The target is a Zn-dependent protease from unclassified Spartobacteria.

Target sequence: MKFDGDINAPFSHLLRLAEDELLDTLTALPAEICETLRSVPVILEEFPSPEALDDGIADDQLGVFEGGTTADSGIPQPPRIVLWLGNLWDMCEADEAAYREEVRVTLLHEFGHFLGWDEADLFDRGLE

Starting binder sequence: MRIFELKREDVDDDEVYDFVSDSIERIKEKLGNVESVEIKVDEDEKYIYVYVRIKANDDDDDDDYYLVFEFDKKSKGPLKKLELLR

Structure prediction before any mutation:
């Protein structure tokens, strides 16, 4: 593991690990859930942009779901999920296995918001 | 069905080509039966955009996998990746 334990790992490495994890997660999900997740763009960025910070995103935030949920009939903007991989890497203290797990958990947590799950639903599925 | 591979002449920049090519190869490995890969490169004053459509070979035409890579022209490092799953 070339960058395991390296706090200063390049963003390109974080992207490759997250890409692998997203694909593994999709292949492990029940087909109904996977089909629904296919409709939601996932954006991978290193840190929140200045625009995101101006919009109220915390500088250490791990992810966000934006847009309407599956329960909404009139969505004002397309749904999307953003993951901030640099913050995830920092939180996991450069442990690659912990990072991949946290990418998966954060993705599914934000995806749960798209599905309209409340915090109890997320907790029951281990996605808090 | 014709398979398009990312070719050197589609992307002028070595670092962008290497990153995109590597990502496409890894995705093809995980998807298995990839039927086609379509690539479009665009740019503005600050960024290079690489749009990729990967069509998996199965019975469902909705299995297209869309990627958008964005690279900073100065650093040539990736800034973000947008993944559209269709």
């Amino acid at each position: 593991m070339k960058f395991d334990g390296d706090i200063n790992a390049p963003f390109s490495h974080l992207l490759r690990l997250a890409e692998d994890e997203l694909l593994d997660t999709l292949t492990a999900l029940p087909a109904e859930i996977c089909e629904t997740l296919r409709s939601v763009p996932v954006i991978l960025e290193e840190f929140p942009s200045p625009e995101a910070l101006d919009d109220g995103i915390a500088d250490d935030q791990l992810g966000v779901f934006e847009g309407g949920t599956t329960a909404d009939s009139g969505i004002p903007q397309p749904p999307r999920i953003v993951l901030w991989l640099g913050n995830l890497w920092d939180m996991c203290e450069a442990d690659e296995a912990a990072y991949r797990e946290e990418v998966r958990v954060t993705l599914l947590h934000e995806f749960g918001h798209f599905l309209g799950w409340d915090e109890a639903d997320l907790f029951d599925r281990g996605l808090e | 069905m014709r398979i398009f591979e990312l070719k050197r002449e589609d992307v002028d920049d070595d670092e962008v080509y290497d990153f995109v090519s590597d990502s496409i190869e890894r995705i093809k490995e995980k998807l298995g039966n990839v039927e086609s890969v379509e690539i479009k490169v665009d740019e503005d004053e600050k960024y290079i955009y690489v749009y990729v459509r990967i069509k998996a070979n199965d019975d469902d035409d909705d299995d297209d996998y869309y990627l958008v890579f964005e690279f900073d022209k100065k650093s040539k490092g990736p800034l973000k990746k947008l993944e559209l799953l269709r």

All structures and binding effects described here are predicted by computation, and none has been measured.

## Candidate 1

K81Y + L85Y + R86Y places tyrosines along the binder's fourth strand. Binder K81 forms a salt bridge with target E19 and a backbone hydrogen bond with target L44. L85 touches target L26 and bonds to the backbone of target R38, which R86 only grazes.

Predicted binding is about unchanged, so the starting design stays. Y81 meets target I43 and Y86 meets target R38 and S39, while the old bonds at 81 and 85 disappear. Gains and losses may cancel.

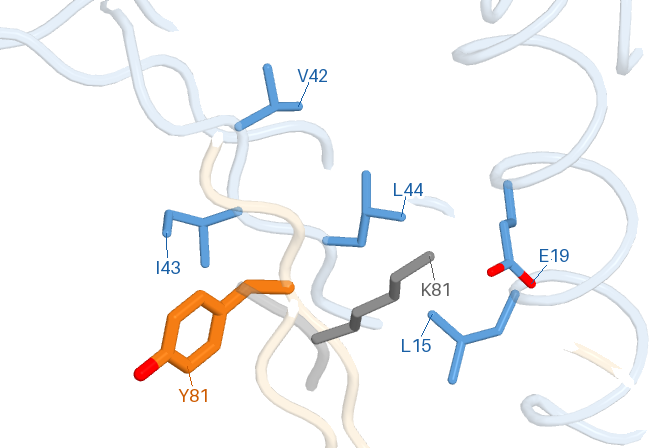
K81Y, with the old side chain in gray, the new one in orange, and target residues including E19, I43 and L44 in blue. Here and below, any dashes link polar atoms that lie close in one sampled model; some don't hold up in repeat predictions, and the text doesn't count them.

## Candidate 2

F19E + D62Y + K81I changes the helix and two strands. Binder F19 rests against target S12, L15 and R16, D62 brushes target R38, and K81 pairs with target E19.

The candidate ranks worse and is dropped. It has no reliable pose to inspect. Trading an aromatic contact for a charge could be costly, but the mutations cannot be separated.

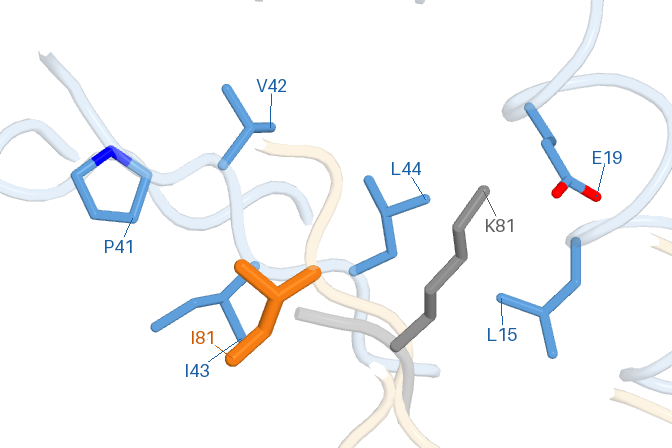
K81I, shown with target L15, E19 and P41 through L44.

## Candidate 3

K30E reverses a charge on the binder's helix, where K30 lies against target D20 and L23 and forms a salt bridge with target D24.

Computed binding goes down, and K30 stays. No pose can be assigned with confidence, but a glutamate facing these aspartates probably replaces attraction with repulsion.

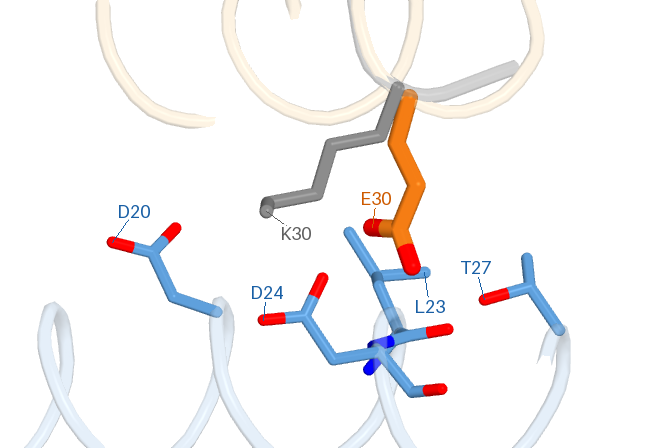
K30E laid onto the earlier design's pose, beside target D20, L23, D24 and T27.

## Candidate 4

K30E + D63N + Y65F combines that reversal with mutations in the third strand. Binder D63 pairs with target R38, and Y65 has no steady partner.

This candidate ranks lower than the starting design, again without a dependable pose. The added mutations do not rescue K30E, which may account for the loss by itself.

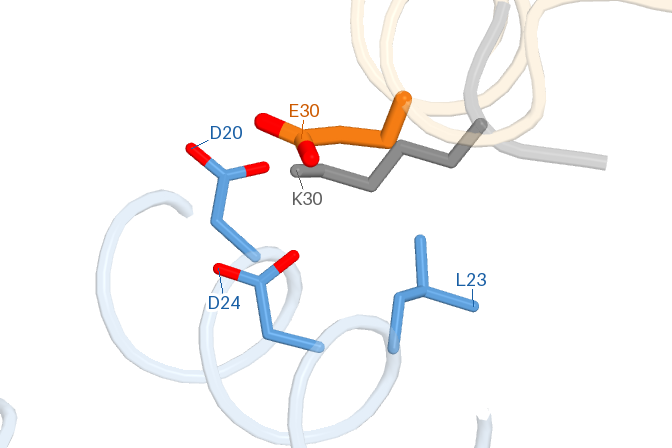
K30E with target D20, L23 and D24.

## Candidate 5

E83L replaces a fourth-strand glutamate whose backbone hydrogen-bonds to that of target V42.

The mutation is predicted to stabilize the complex, giving a new best design so far. The backbone bond persists, binder K80 gains a salt bridge with target E45, and binder L84 reaches target S39. Leucine probably suits the nearby target leucines better than a carboxylate, which is costly to remove from water.

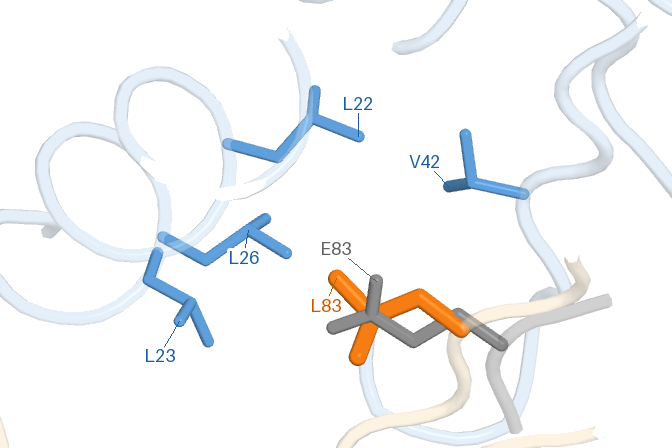
E83L with target L22, L23, L26 and V42.

## Candidate 6

P78A + L79F + L85I is made on the E83L design. Binder P78, in the loop before the fourth strand, touches target S12 and L15. L79 only skims the target, and L85 lies against target L26 and R38.

Predicted binding is greatly reduced, and the mutations are discarded. A78 and F79 hardly reach the target, and I85 meets target P41. Binder K81 loses its bonds to target E19 and L44 and takes over from K80 as the salt-bridge partner of target E45. Lost loop packing and rearranged strand contacts may both contribute.

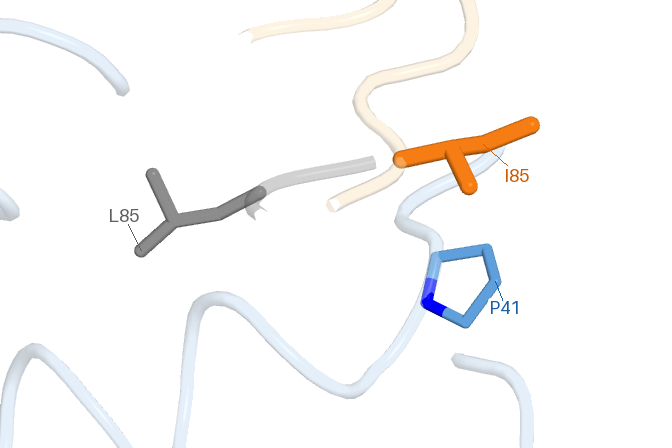
L85I beside target P41, with the old binder laid onto the new pose.

## Candidate 7

R26E + P78L + R86Y alters the helix, loop and chain end. Binder R26 touches target R16 and pairs with target D20, P78 sits against target S12 and L15, and R86 makes only glancing contact.

The candidate ranks far lower than the best design so far. E26 sits close to the like charge of target E19, and L78 turns to target N8 and F11. The helix also loses contacts with target L15 and E19. Repulsion and altered loop packing are both plausible causes.

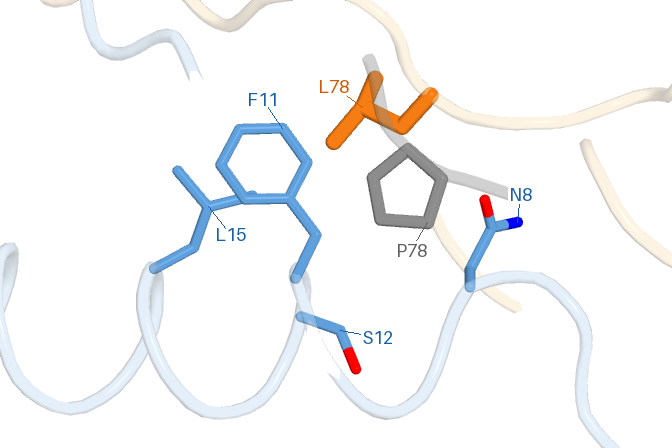
P78L with target N8, F11, S12 and L15.

## Candidate 8

K81R keeps the positive charge at a strand position that touches target L15, pairs with target E19 and bonds to the backbone of target L44.

Computed binding goes down sharply, so lysine stays. R81 preserves both bonds, but its neighbor K80 loses the salt bridge to target E45. The bulkier side chain may disturb its surroundings, though the contacts do not fully explain so large a drop.

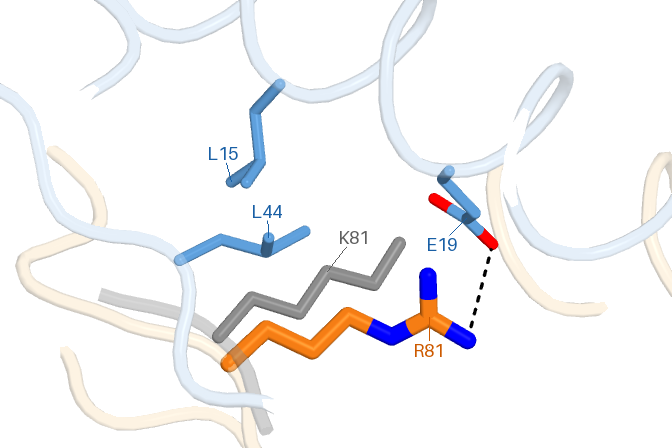
K81R with target L15, E19 and L44.

## Candidate 9

K81P puts proline at the same position, where the binder's backbone pairs with target L44.

It is predicted to destabilize the complex severely and is not kept. No trustworthy pose emerges. Proline lacks a backbone NH and restricts the chain's shape, so it probably disrupts pairing between the binder and target strands.

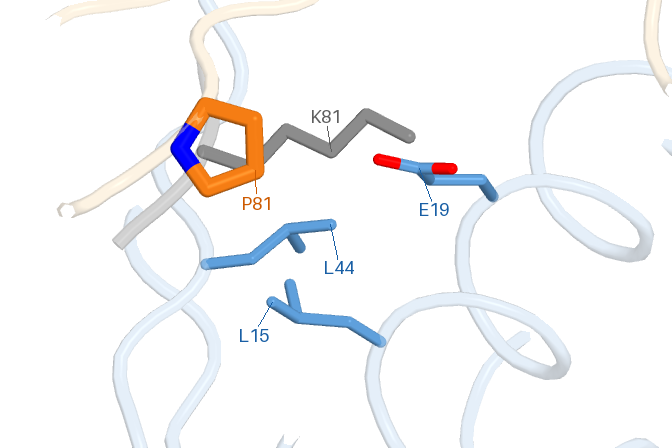
K81P with target L15, E19 and L44.

## Candidate 10

L82Q + L83I + L85D replaces three leucines in the fourth strand. Binder L82 touches target P41 and I43, L83 bonds to the backbone of target V42, and L85 contacts target L26 and R38.

This combination ranks far worse and is set aside. Q82 keeps target I43 but loses P41, I83 touches target L22, and D85 gives up target L26 while forming a salt bridge with R38. Binder K80 also loses its bridge to target E45. The new charge pair apparently cannot make up for the lost nonpolar contact.

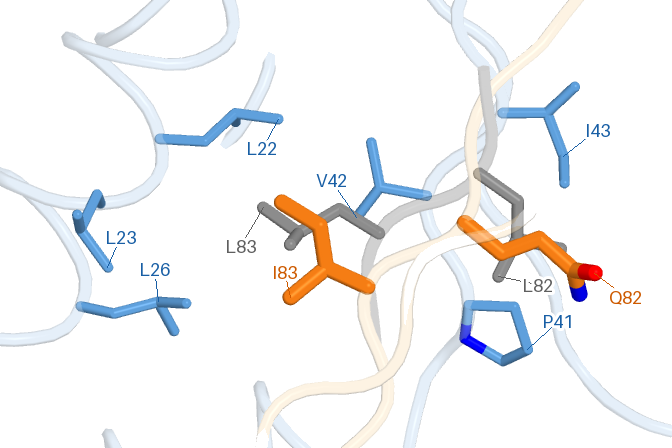
L83I and L82Q with target L22, L23, L26 and P41 through I43.

## Candidate 11

P78V + L79T + K81G changes the loop and the start of the fourth strand. Binder P78 touches target S12 and L15, L79 is scarcely engaged, and K81 contacts target L15, E19 and L44.

Predicted binding is improved, and these mutations join E83L in the best design so far. V78 keeps proline's contacts and adds target F11, which T79 only brushes. G81 gives up the salt bridge but retains the backbone bond to target L44. Binder F69 now reaches target L15, and K80 reaches target I43. Removing the lysine side chain may allow a closer fit, although no mutation is tested alone.

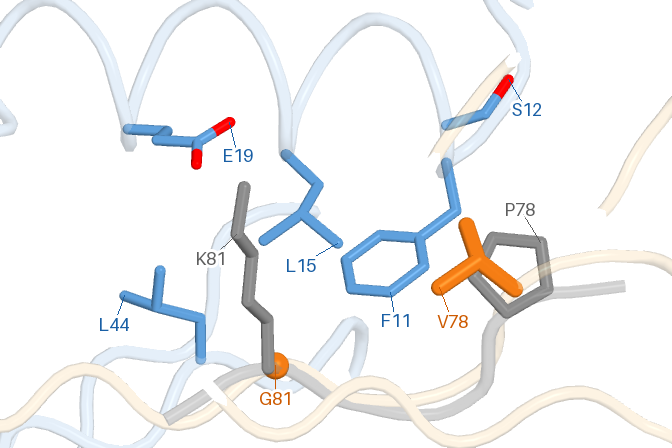
K81G and P78V with target F11, S12, L15, E19 and L44.

## Candidate 12

D63I + F69Y + L85I spans the third and fourth strands. Binder D63 pairs with target R38, and F69 lies against target L15 and E19. L85 touches target L23, L26 and R38, with a backbone hydrogen bond to R38.

The candidate ranks higher and becomes the best design so far. Y69 keeps the ring contacts and adds a hydrogen bond to target E19. I85 still touches target L26, while the bonds to target R38 are lost. The tyrosine hydroxyl may give E19 a partner in place of the former lysine, but the gain belongs to the whole set. L85I also appears in candidate 6, showing that a group's outcome says little about each member.

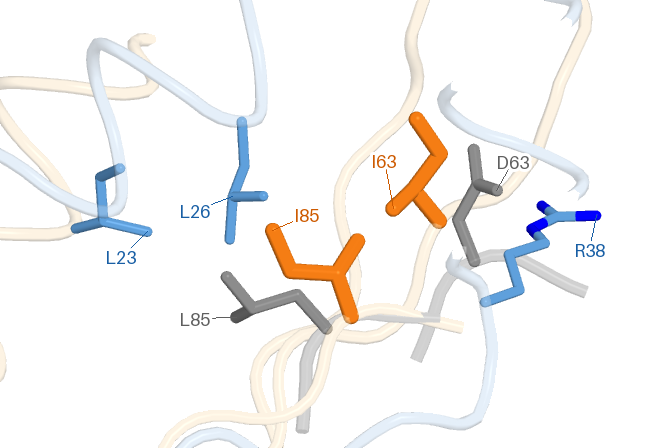
L85I and D63I with target L23, L26 and R38.

## Candidate 13

E15K + S21K + K80R changes two binder helix positions with no steady target contact, along with K80, which touches target I43 and pairs with target E45.

Computed binding holds about level, and the mutations are not adopted. R80 reproduces the lysine's contacts, while K15 and K21 remain unengaged. Either positive side chain seems to serve at 80.

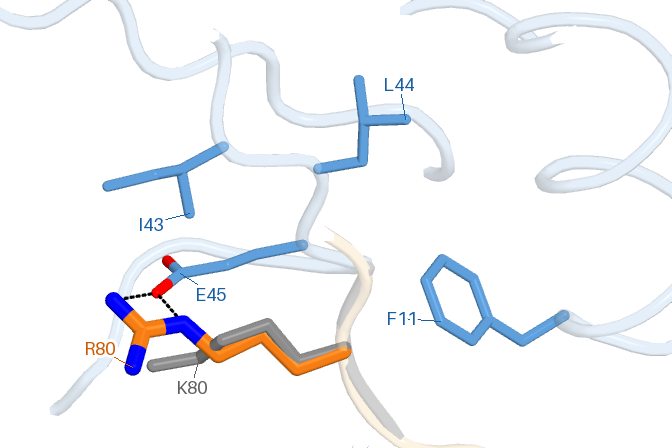
K80R with target F11, I43, L44 and E45.

## Candidate 14

Y65F + K80V + R86L makes three strand positions less polar. Binder Y65 touches target L23, K80 engages target I43 and E45, and R86 grazes target R38 and S39.

Predicted binding is greatly reduced, so the best design so far stands. F65 keeps its contact and L86 has none, but the binder shifts. V80 replaces G81 as the backbone partner of target L44, and L82 now bonds to target V42. Losing the salt bridge to target E45 may let the strand slip out of its earlier alignment.

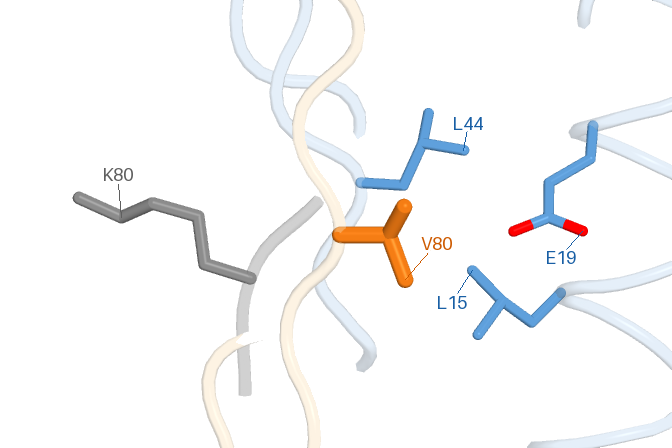
K80V with target L15, E19 and L44, the old binder laid onto the new pose.

## Candidate 15

S21R + T79I + R86Q involves binder S21, which has no steady contact, T79, which skims target F11, and R86, which skims target R38 and S39.

The candidate ranks about the same and is not carried forward. The new side chains engage the target no more than the old ones, which likely explains the tolerance.

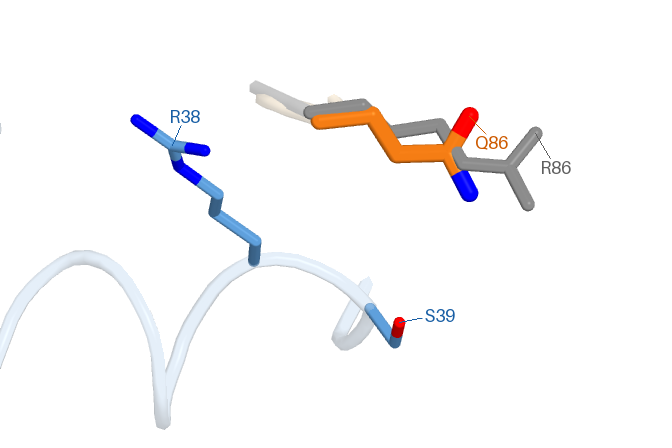
R86Q with target R38 and S39.

## Candidate 16

S23E + I27V + L84Y alters the helix and fourth strand. Binder S23 hydrogen-bonds to target E19, I27 touches target L23, and L84 lies along target S39, V40 and P41.

Predicted binding is essentially unchanged, and the mutations are left out. E23 gains a salt bridge with target R16 but sits near the negative target E19, so attraction and repulsion may offset each other. V27 still meets target L23, and Y84 keeps target S39 and P41.

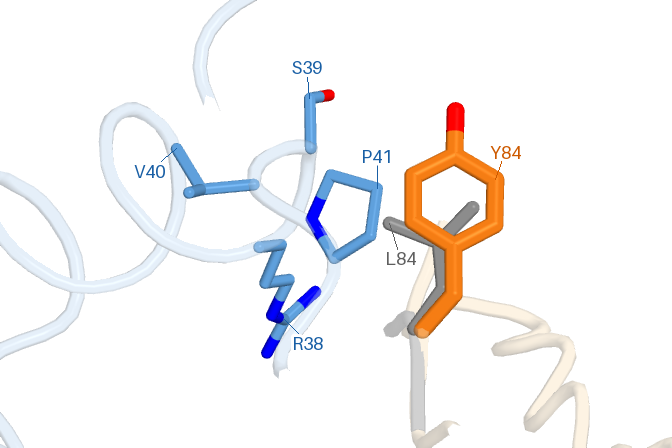
L84Y with target R38, S39, V40 and P41.

## The resulting design

The best design overall is candidate 12, which carries D63I + F69Y + P78V + L79T + K81G + E83L + L85I and ranks far higher than the start.

Final binder sequence: MRIFELKREDVDDDEVYDFVSDSIERIKEKLGNVESVEIKVDEDEKYIYVYVRIKANDDDDDIDYYLVYEFDKKSKGVTKGLLLIR

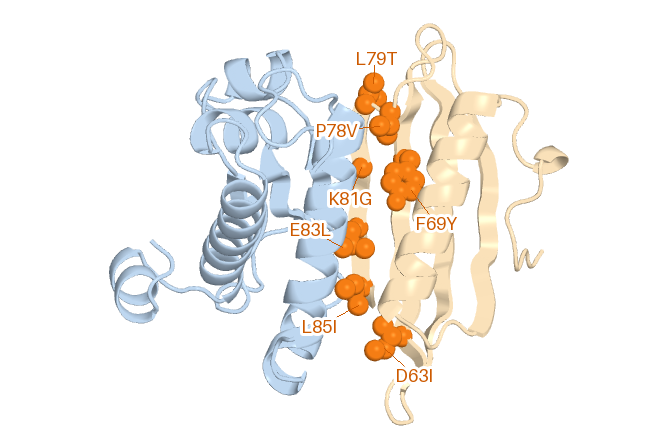
The whole final complex, with the target in pale blue, the binder in pale orange and side chains that differ from the start as orange spheres.

The predictions favor a binder strand that pairs with target V42 and L44 through the backbone at positions 83 and 81. Nonpolar side chains at binder 82 to 85 cover target L22, L23, L26, P41 and I43, and leucine in place of glutamate at 83 is the one gain isolated by a single mutation. Position 80 favors lysine or arginine opposite target E45. Valine at 78, glycine at 81 and tyrosine at 69 suit the surface around target L15 and E19, although each is supported only in combination.

On the binder's helix, the favored design keeps aromatic F19 against target L15, acidic D22 opposite target R16, and positive R26 and K30 facing target E19, D20 and D24. Salt bridges from binder 63 and 81 appear dispensable, and binder 15, 21, 79 and 86 tolerate some variation.

The predictions argue against acidic residues facing the target's acidic patch, and against proline or arginine at 81. With less certainty, since these changes come in groups, they also disfavor alanine or leucine at 78, losing the charge at 80, and glutamine at 82 or aspartate at 85.